# Editing a helical minibinder against a Corynebacterium protein

The starting design was a 72-residue minibinder that laid two helices against a cardiolipin synthase N-terminal domain-containing protein from Corynebacterium. All structures and changes in binding described here were computed, not measured.

Target sequence, possibly one domain of the protein: MKCKKCANKTKWEDLSQKQKAGILVFGGVDLVAKLAAWHYLYHLPAEQIRGKKAWWVPITLINGVGSPAFLLFGRK

Starting binder: SRIMRLLKEWMRLIYEVDNLAIEVADRGFAADADPDDEAKARAYRDGMTELLALYGRQVRVQFQLDGAILAQ

At one end of the interface, binder L7, W10, L65, D66 and I69 covered the target helix around I23 and L24. In the middle, binder D18 and Q58 hydrogen-bonded to target N63. Farther along, binder A21, I22, V24, A25, M48 and L51 met a hydrophobic stretch from target V57 to I62, and binder D32 formed a salt bridge with target K52.

Each variant was made from, and compared with, the best design so far, called the incumbent.

## 1. Y44→F/L52→M

Binder Y44 lay against target A54 and hydrogen-bonded to its backbone, while L52 grazed target L61. With both edits in place, predicted binding stayed level, and the incumbent stood. F44 kept the packing without the hydrogen bond, and M52 reached target W38 and L61. The hydroxyl seemed dispensable, unless the methionine offset its loss.

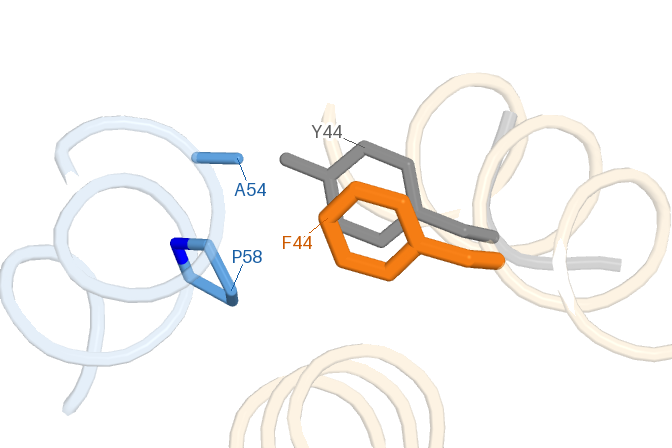
Y44→F beside target A54 and P58, with the old side chain gray, the new one orange and target residues blue. Here and below, any dashes link polar atoms that lie close in one sampled model; the description keeps to bonds found in a majority of the models.

## 2. I14→V/D32→E

Binder I14 touched target N63, and D32 paired with target K52. The edits were tried; binding held steady, per model, and neither was kept. V14 still touched target N63, while E32 rested on target K52 and A54 without the salt bridge. Binder Q72 also lost its hydrogen bond to target K20, so neither polar link appeared essential.

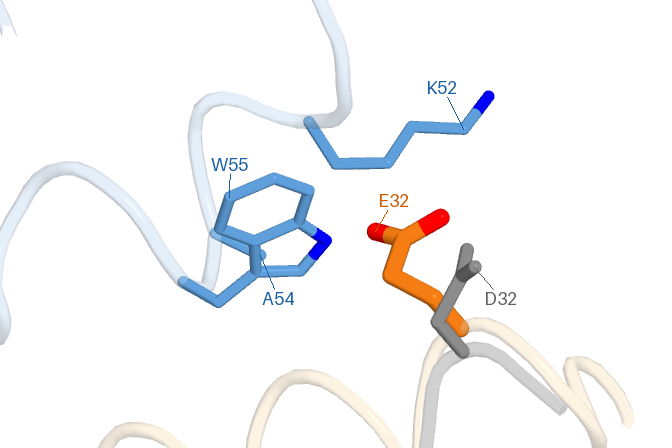
D32→E beside target K52, A54 and W55.

## 3. D18→Q/A21→L/D32→M

Binder D18 hydrogen-bonded to target N63, A21 sat against target L61, and D32 bridged to target K52. The predicted outcome for engagement was a large loss. The variant could not be placed reliably, so its contacts were unknown. Crowding at position 21 or disturbed hydrogen bonding at 18 were possible causes.

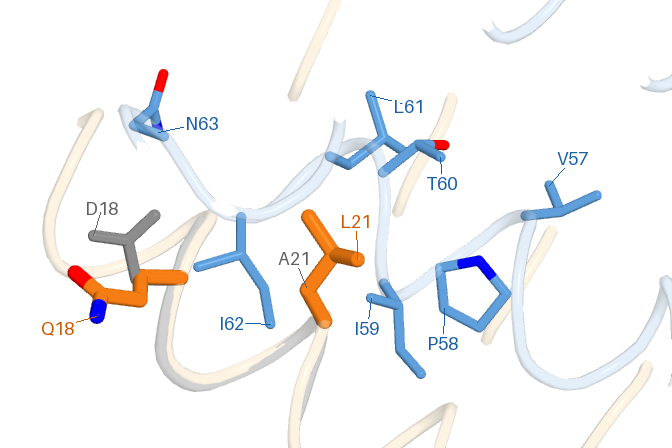
A21→L and D18→Q overlaid on the incumbent's pose, near target P58, L61, I62 and N63.

## 4. M4→V/Q72→R

Binder M4 leaned on target W12, and Q72 hydrogen-bonded to target K20. With these edits in place, predicted binding fell. V4 still met target W12, but R72 found no stable partner. Arginine may have been repelled by the lysine, or the shorter valine may have covered the tryptophan less well.

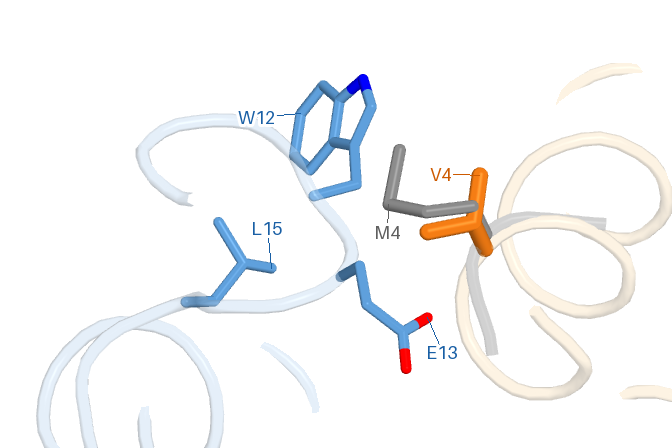
M4→V beside target W12, E13 and L15.

## 5. V17→S/Y55→L

Binder V17 skimmed target L61 and N63, while Y55 lay across target K34 and L61. The pair was tried; binding dropped, per model. S17 gained a hydrogen bond to target N63, but L55 no longer reached target K34, and binder I22 left target I62. The lost packing plausibly outweighed the new bond.

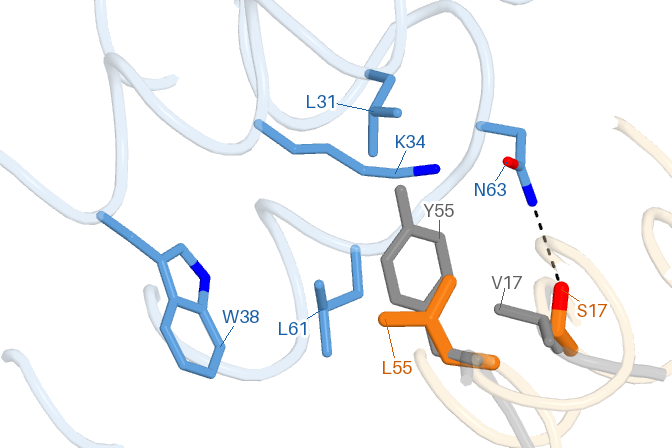
Y55→L and V17→S near target K34, W38, L61 and N63.

## 6. I14→T/A21→F/L70→E

Binder I14 and A21 contacted target N63 and L61, respectively, and L70 brushed target L24. The computed outcome was a large loss of engagement. No dependable pose emerged. As in variant 3, a bulky residue had replaced A21, suggesting limited room there without isolating the cause.

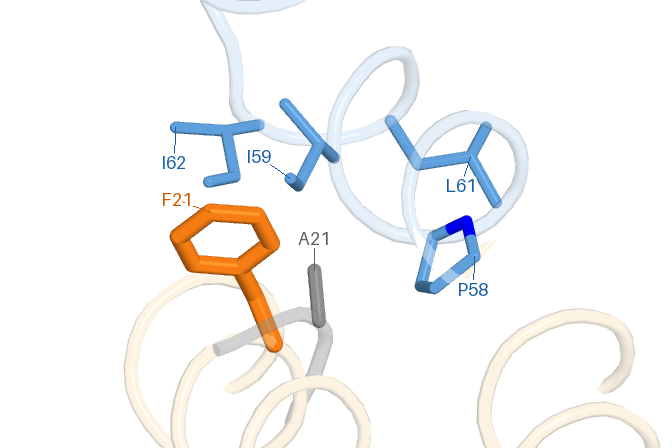
A21→F overlaid on the incumbent's pose, near target P58, I59, L61 and I62.

## 7. I14→L/V24→I

Binder I14 rested on target N63, and V24 on target P58. With both replaced, predicted binding stayed level, leaving the incumbent unchanged. Both contacts survived, and the backbone of L14 added a hydrogen bond to target N63. These sites apparently tolerated swaps between similar aliphatic side chains.

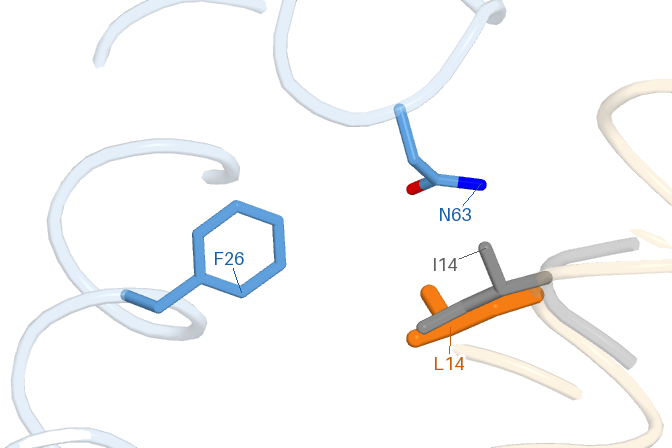
I14→L beside target F26 and N63.

## 8. D18→Y/Q58→M/D66→A

Binder D18 and Q58 both hydrogen-bonded to target N63, and D66 touched target L24. All three edits were tried together; binding dropped steeply, per model. The binder's placement became uncertain. Replacing both partners of target N63 was a likely cause, since burying an amide without suitable hydrogen bonds is costly.

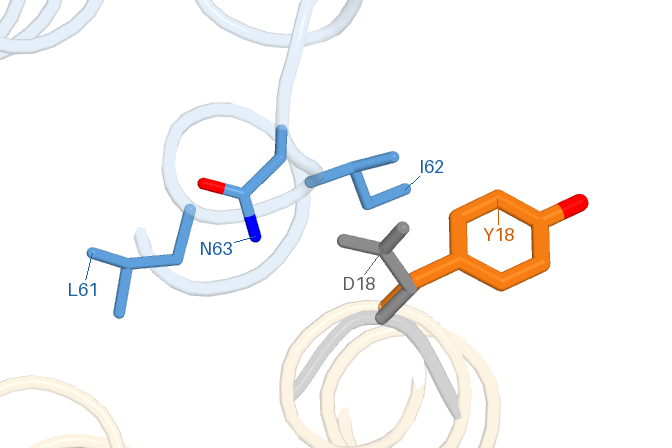
D18→Y overlaid on the incumbent's pose, near target L61, I62 and N63.

## 9. Q62→V/I69→V

Binder Q62 hydrogen-bonded to the backbone of target G27, and I69 covered target K20, I23 and L24. The predicted outcome for engagement was a large loss. V62 made no lasting contact, V69 met target W12 and L24, and binder L7, F63 and D66 lost packing. Valine is shorter and its side chain cannot hydrogen-bond, which probably loosened this end of the interface.

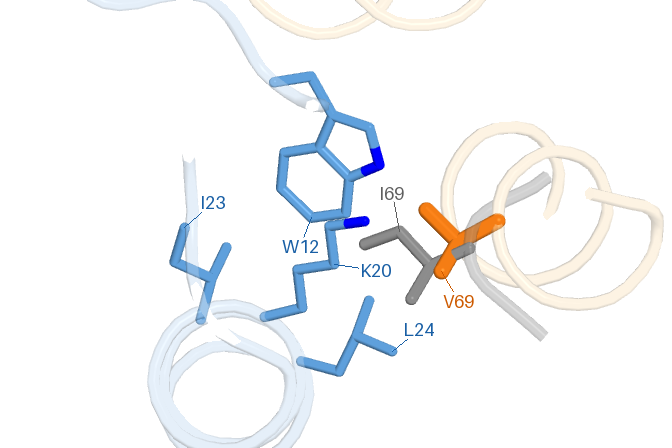
I69→V among target W12, K20, I23 and L24.

## 10. I14→V/L52→Y

Binder I14 contacted target N63, while L52 hardly reached target L61. With the edits in place, modelled binding fell. V14 kept its contact and Y52 settled on target V57 and L61, but binder W10 lost target I23 and G27. Because V14 had been tolerated in variant 2, the bulky tyrosine was the likelier cause.

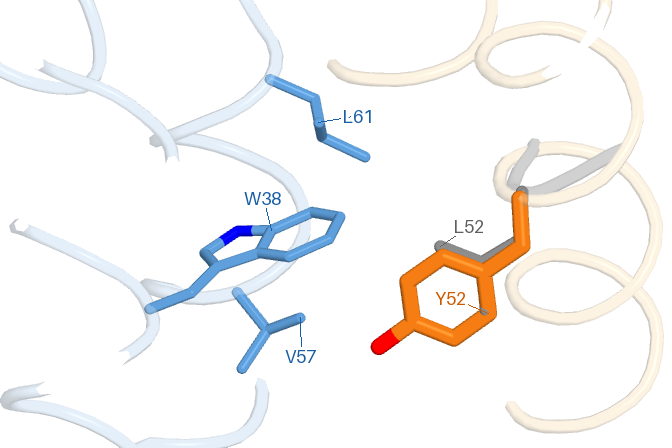
L52→Y beside target W38, V57 and L61.

## 11. F29→W/Y44→L/L70→I

Binder F29 lay on target W55, Y44 held target A54, and L70 grazed target L24. The set was tried; binding dropped, per model. W29 added packing and a backbone hydrogen bond to target K52, but L44 scarcely reached target A54, I70 had no stable contact, and Q72 lost its bond to target K20. Alongside variant 1, this hinted that a ring at position 44 was useful.

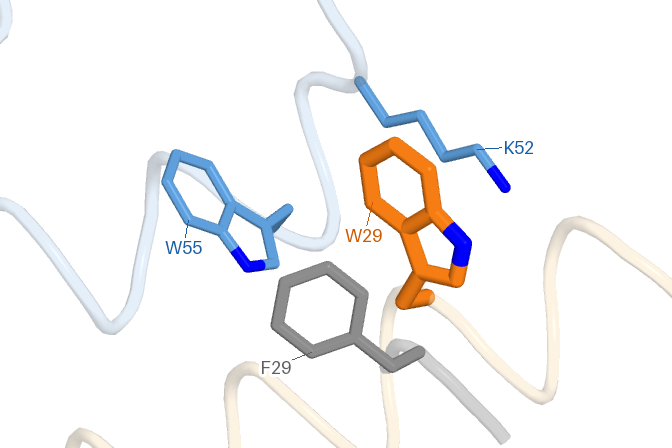
F29→W beside target K52 and W55.

## 12. D32→E/L51→F/F63→L

Binder D32 paired with target K52, L51 sat against target P58 and L61, and F63 covered target L31. The computed outcome was a severe loss of engagement. There was no trustworthy pose to explain it. E32 had been tolerated earlier, so suspicion fell on added bulk at 51 or the missing ring at 63.

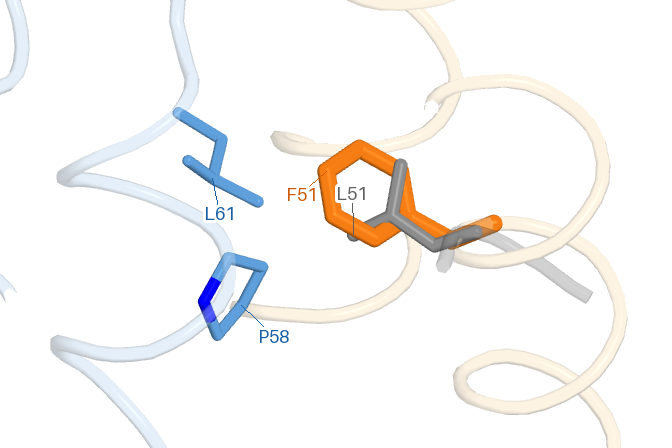
L51→F beside target P58 and L61.

## 13. A25→N/Y55→H

Binder A25 touched target P58 and I59, and Y55 spanned target K34 and L61. With both edits in place, predicted binding rose, and this variant became the incumbent. Both positions kept their packing, and H55 added a hydrogen bond to target K34. Binder D18 and A21 took over from I22 against target I62. Neutral histidine can accept a hydrogen bond from lysine, a plausible benefit, although N25 may also have contributed.

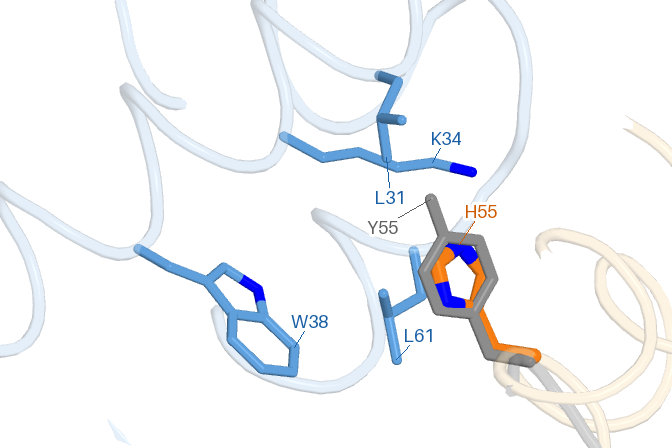
Y55→H among target L31, K34, W38 and L61.

## 14. M4→F/A21→D/D32→G

In the new incumbent, binder M4 touched target L15, A21 touched target I62, and D32 paired with target K52. The edits were tried; binding dropped sharply, per model. F4 and G32 made no sustained contacts. D21 hydrogen-bonded to the backbone of target I62 but pressed a charge against the nonpolar side chains of target P58 and I62. That burial may have compounded the losses at either end.

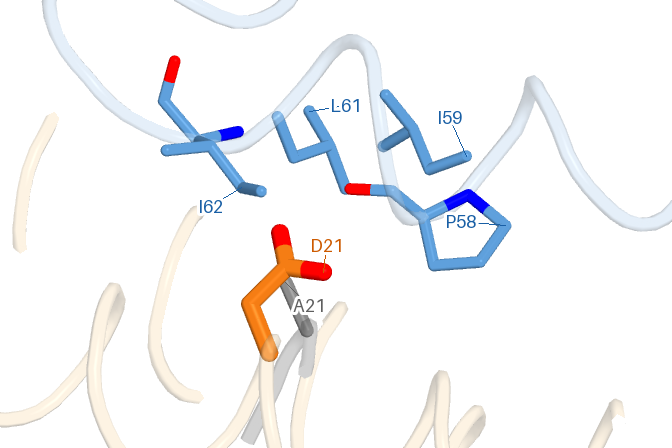
A21→D among target P58, I59, L61 and I62.

## 15. I14→Q/D66→F

Binder I14 lay against target N63, and D66 against target L24. The predicted outcome for engagement was a large loss. With no reliable placement of the binder, contacts could not explain the result or implicate either edit.

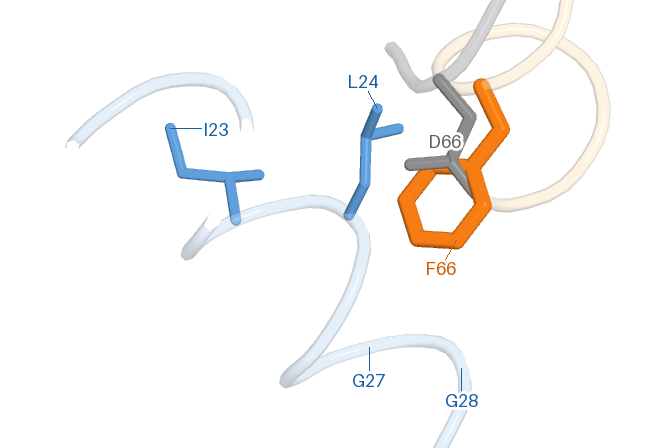
D66→F beside target I23, L24, G27 and G28.

## 16. D32→N/D66→E/Q72→L

Binder D32 bridged to target K52, D66 touched target L24, and Q72 hydrogen-bonded to target K20. With these edits in place, predicted binding fell steeply. N32 traded the salt bridge for a hydrogen bond, E66 only skimmed the target helix, and L72 had no steady partner. Loosening both ends at once may have been responsible.

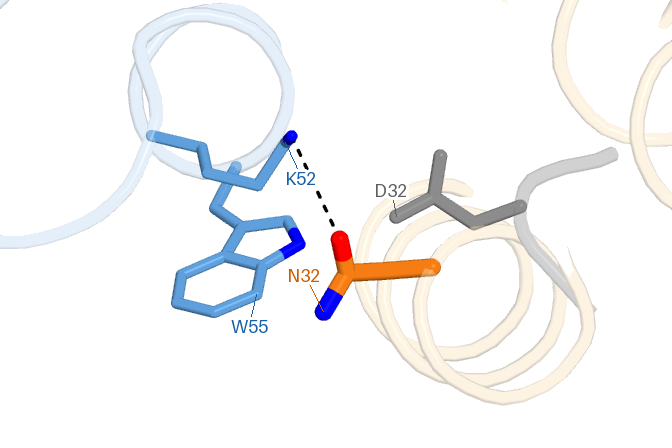
D32→N beside target K52 and W55.

## 17. I3→P/D66→F

Binder I3 brushed target L15, and D66 rested on target L24. The pair was tried; binding rose, per model, and both edits entered the incumbent. P3 and L7 now met target W12, while F66 spread over target I23, L24, G27 and G28. Glycines leave a flat patch on a helix that probably suited the ring. Still, F66 had also appeared in variant 15, so any benefit seemed to depend on the accompanying edit.

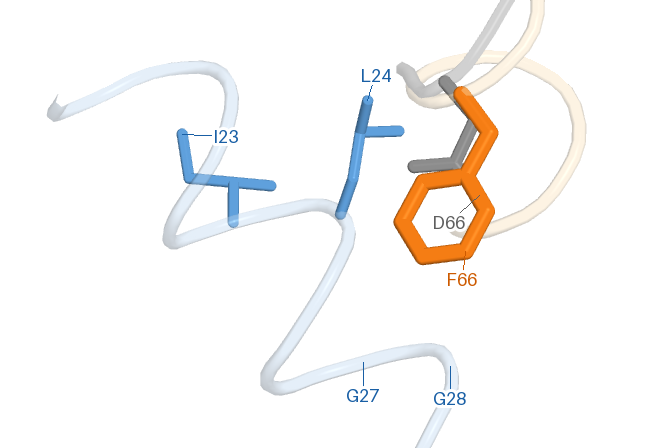
D66→F against target I23, L24, G27 and G28.

## 18. A21→F/L51→H/F63→K

Binder A21 contacted target I62, L51 met target P58 and L61, and F63 covered target L31. The modelled outcome was a large loss of engagement. No credible pose was found. Crowding at 21 and polar side chains facing hydrophobic surfaces were both plausible causes.

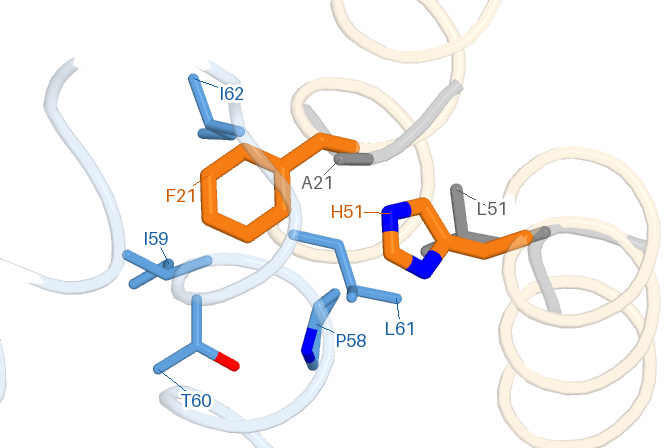
L51→H and A21→F overlaid on the incumbent's pose, near target P58, I59, L61 and I62.

## 19. I14→Q/G28→A/L51→V

Binder I14 touched target N63, G28 grazed target W55, and L51 lay on target P58 and L61. With all three edits in place, predicted binding rose, giving a new incumbent. Q14 contacted target K2 and N63, A28 rested on target W55, and V51 kept only target L61. Binder D18 gained a salt bridge with target K2, M11 reached target A7, and V17 closed on target L61, though some packing elsewhere was lost. Engaging the target's N-terminus may have helped, but no edit was isolated.

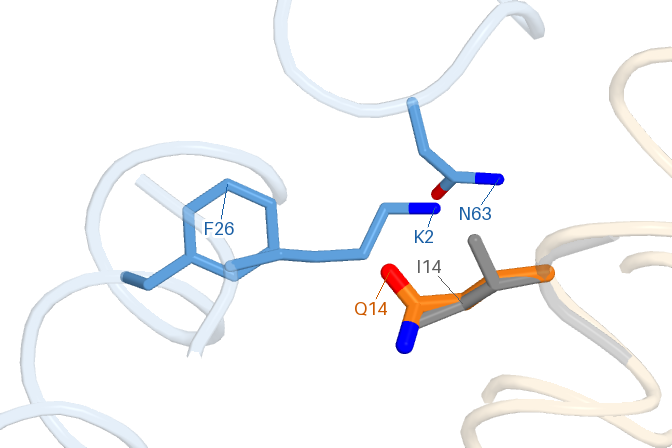
I14→Q beside target K2, F26 and N63.

## The final design

Variant 19 was the best overall, with predicted binding far better than at the start. It carried I3→P/I14→Q/A25→N/G28→A/L51→V/Y55→H/D66→F.

Final binder: SRPMRLLKEWMRLQYEVDNLAIEVNDRAFAADADPDDEAKARAYRDGMTEVLALHGRQVRVQFQLFGAILAQ

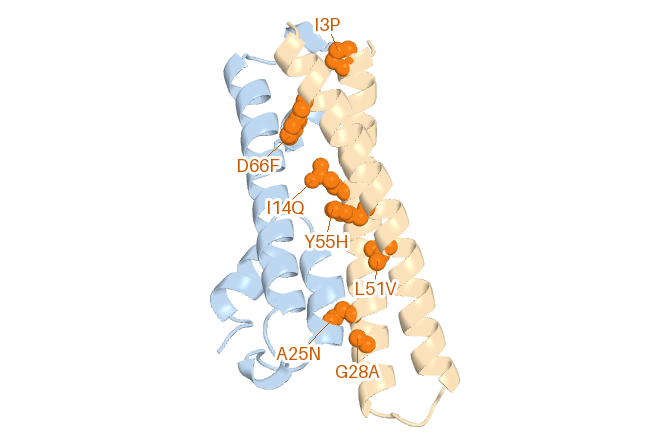
The final complex, with the target pale blue, the binder pale orange and side chains that differ from the start as orange spheres.

## What this target wants from a binder

The predictions favored a polar center between two largely hydrophobic patches. At the center, binder D18 and Q58 hydrogen-bonded to target N63, and D18 also paired with target K2.

Around target W12 and the helix from I23 to L31, the favored design used nonpolar binder residues P3, L7, W10, F63, F66 and I69, with Q62 and Q72 supplying hydrogen bonds. Around target A54 to I62, it kept alanine at binder positions 21 and 28, asparagine at 25, rings at 29 and 44, and a modest aliphatic residue at 51. Binder H55 and D32 gave target K34 and K52 their respective polar partners.

The predictions disfavored variants that put bulk or charge at binder position 21, replaced D18, put a ring at 51, removed the ring at 63, or shortened 62 and 69 together. All these lessons came from combined edits, and context mattered: Q14 with F66 fared far worse in variant 15, yet both belonged to the design predicted to bind best.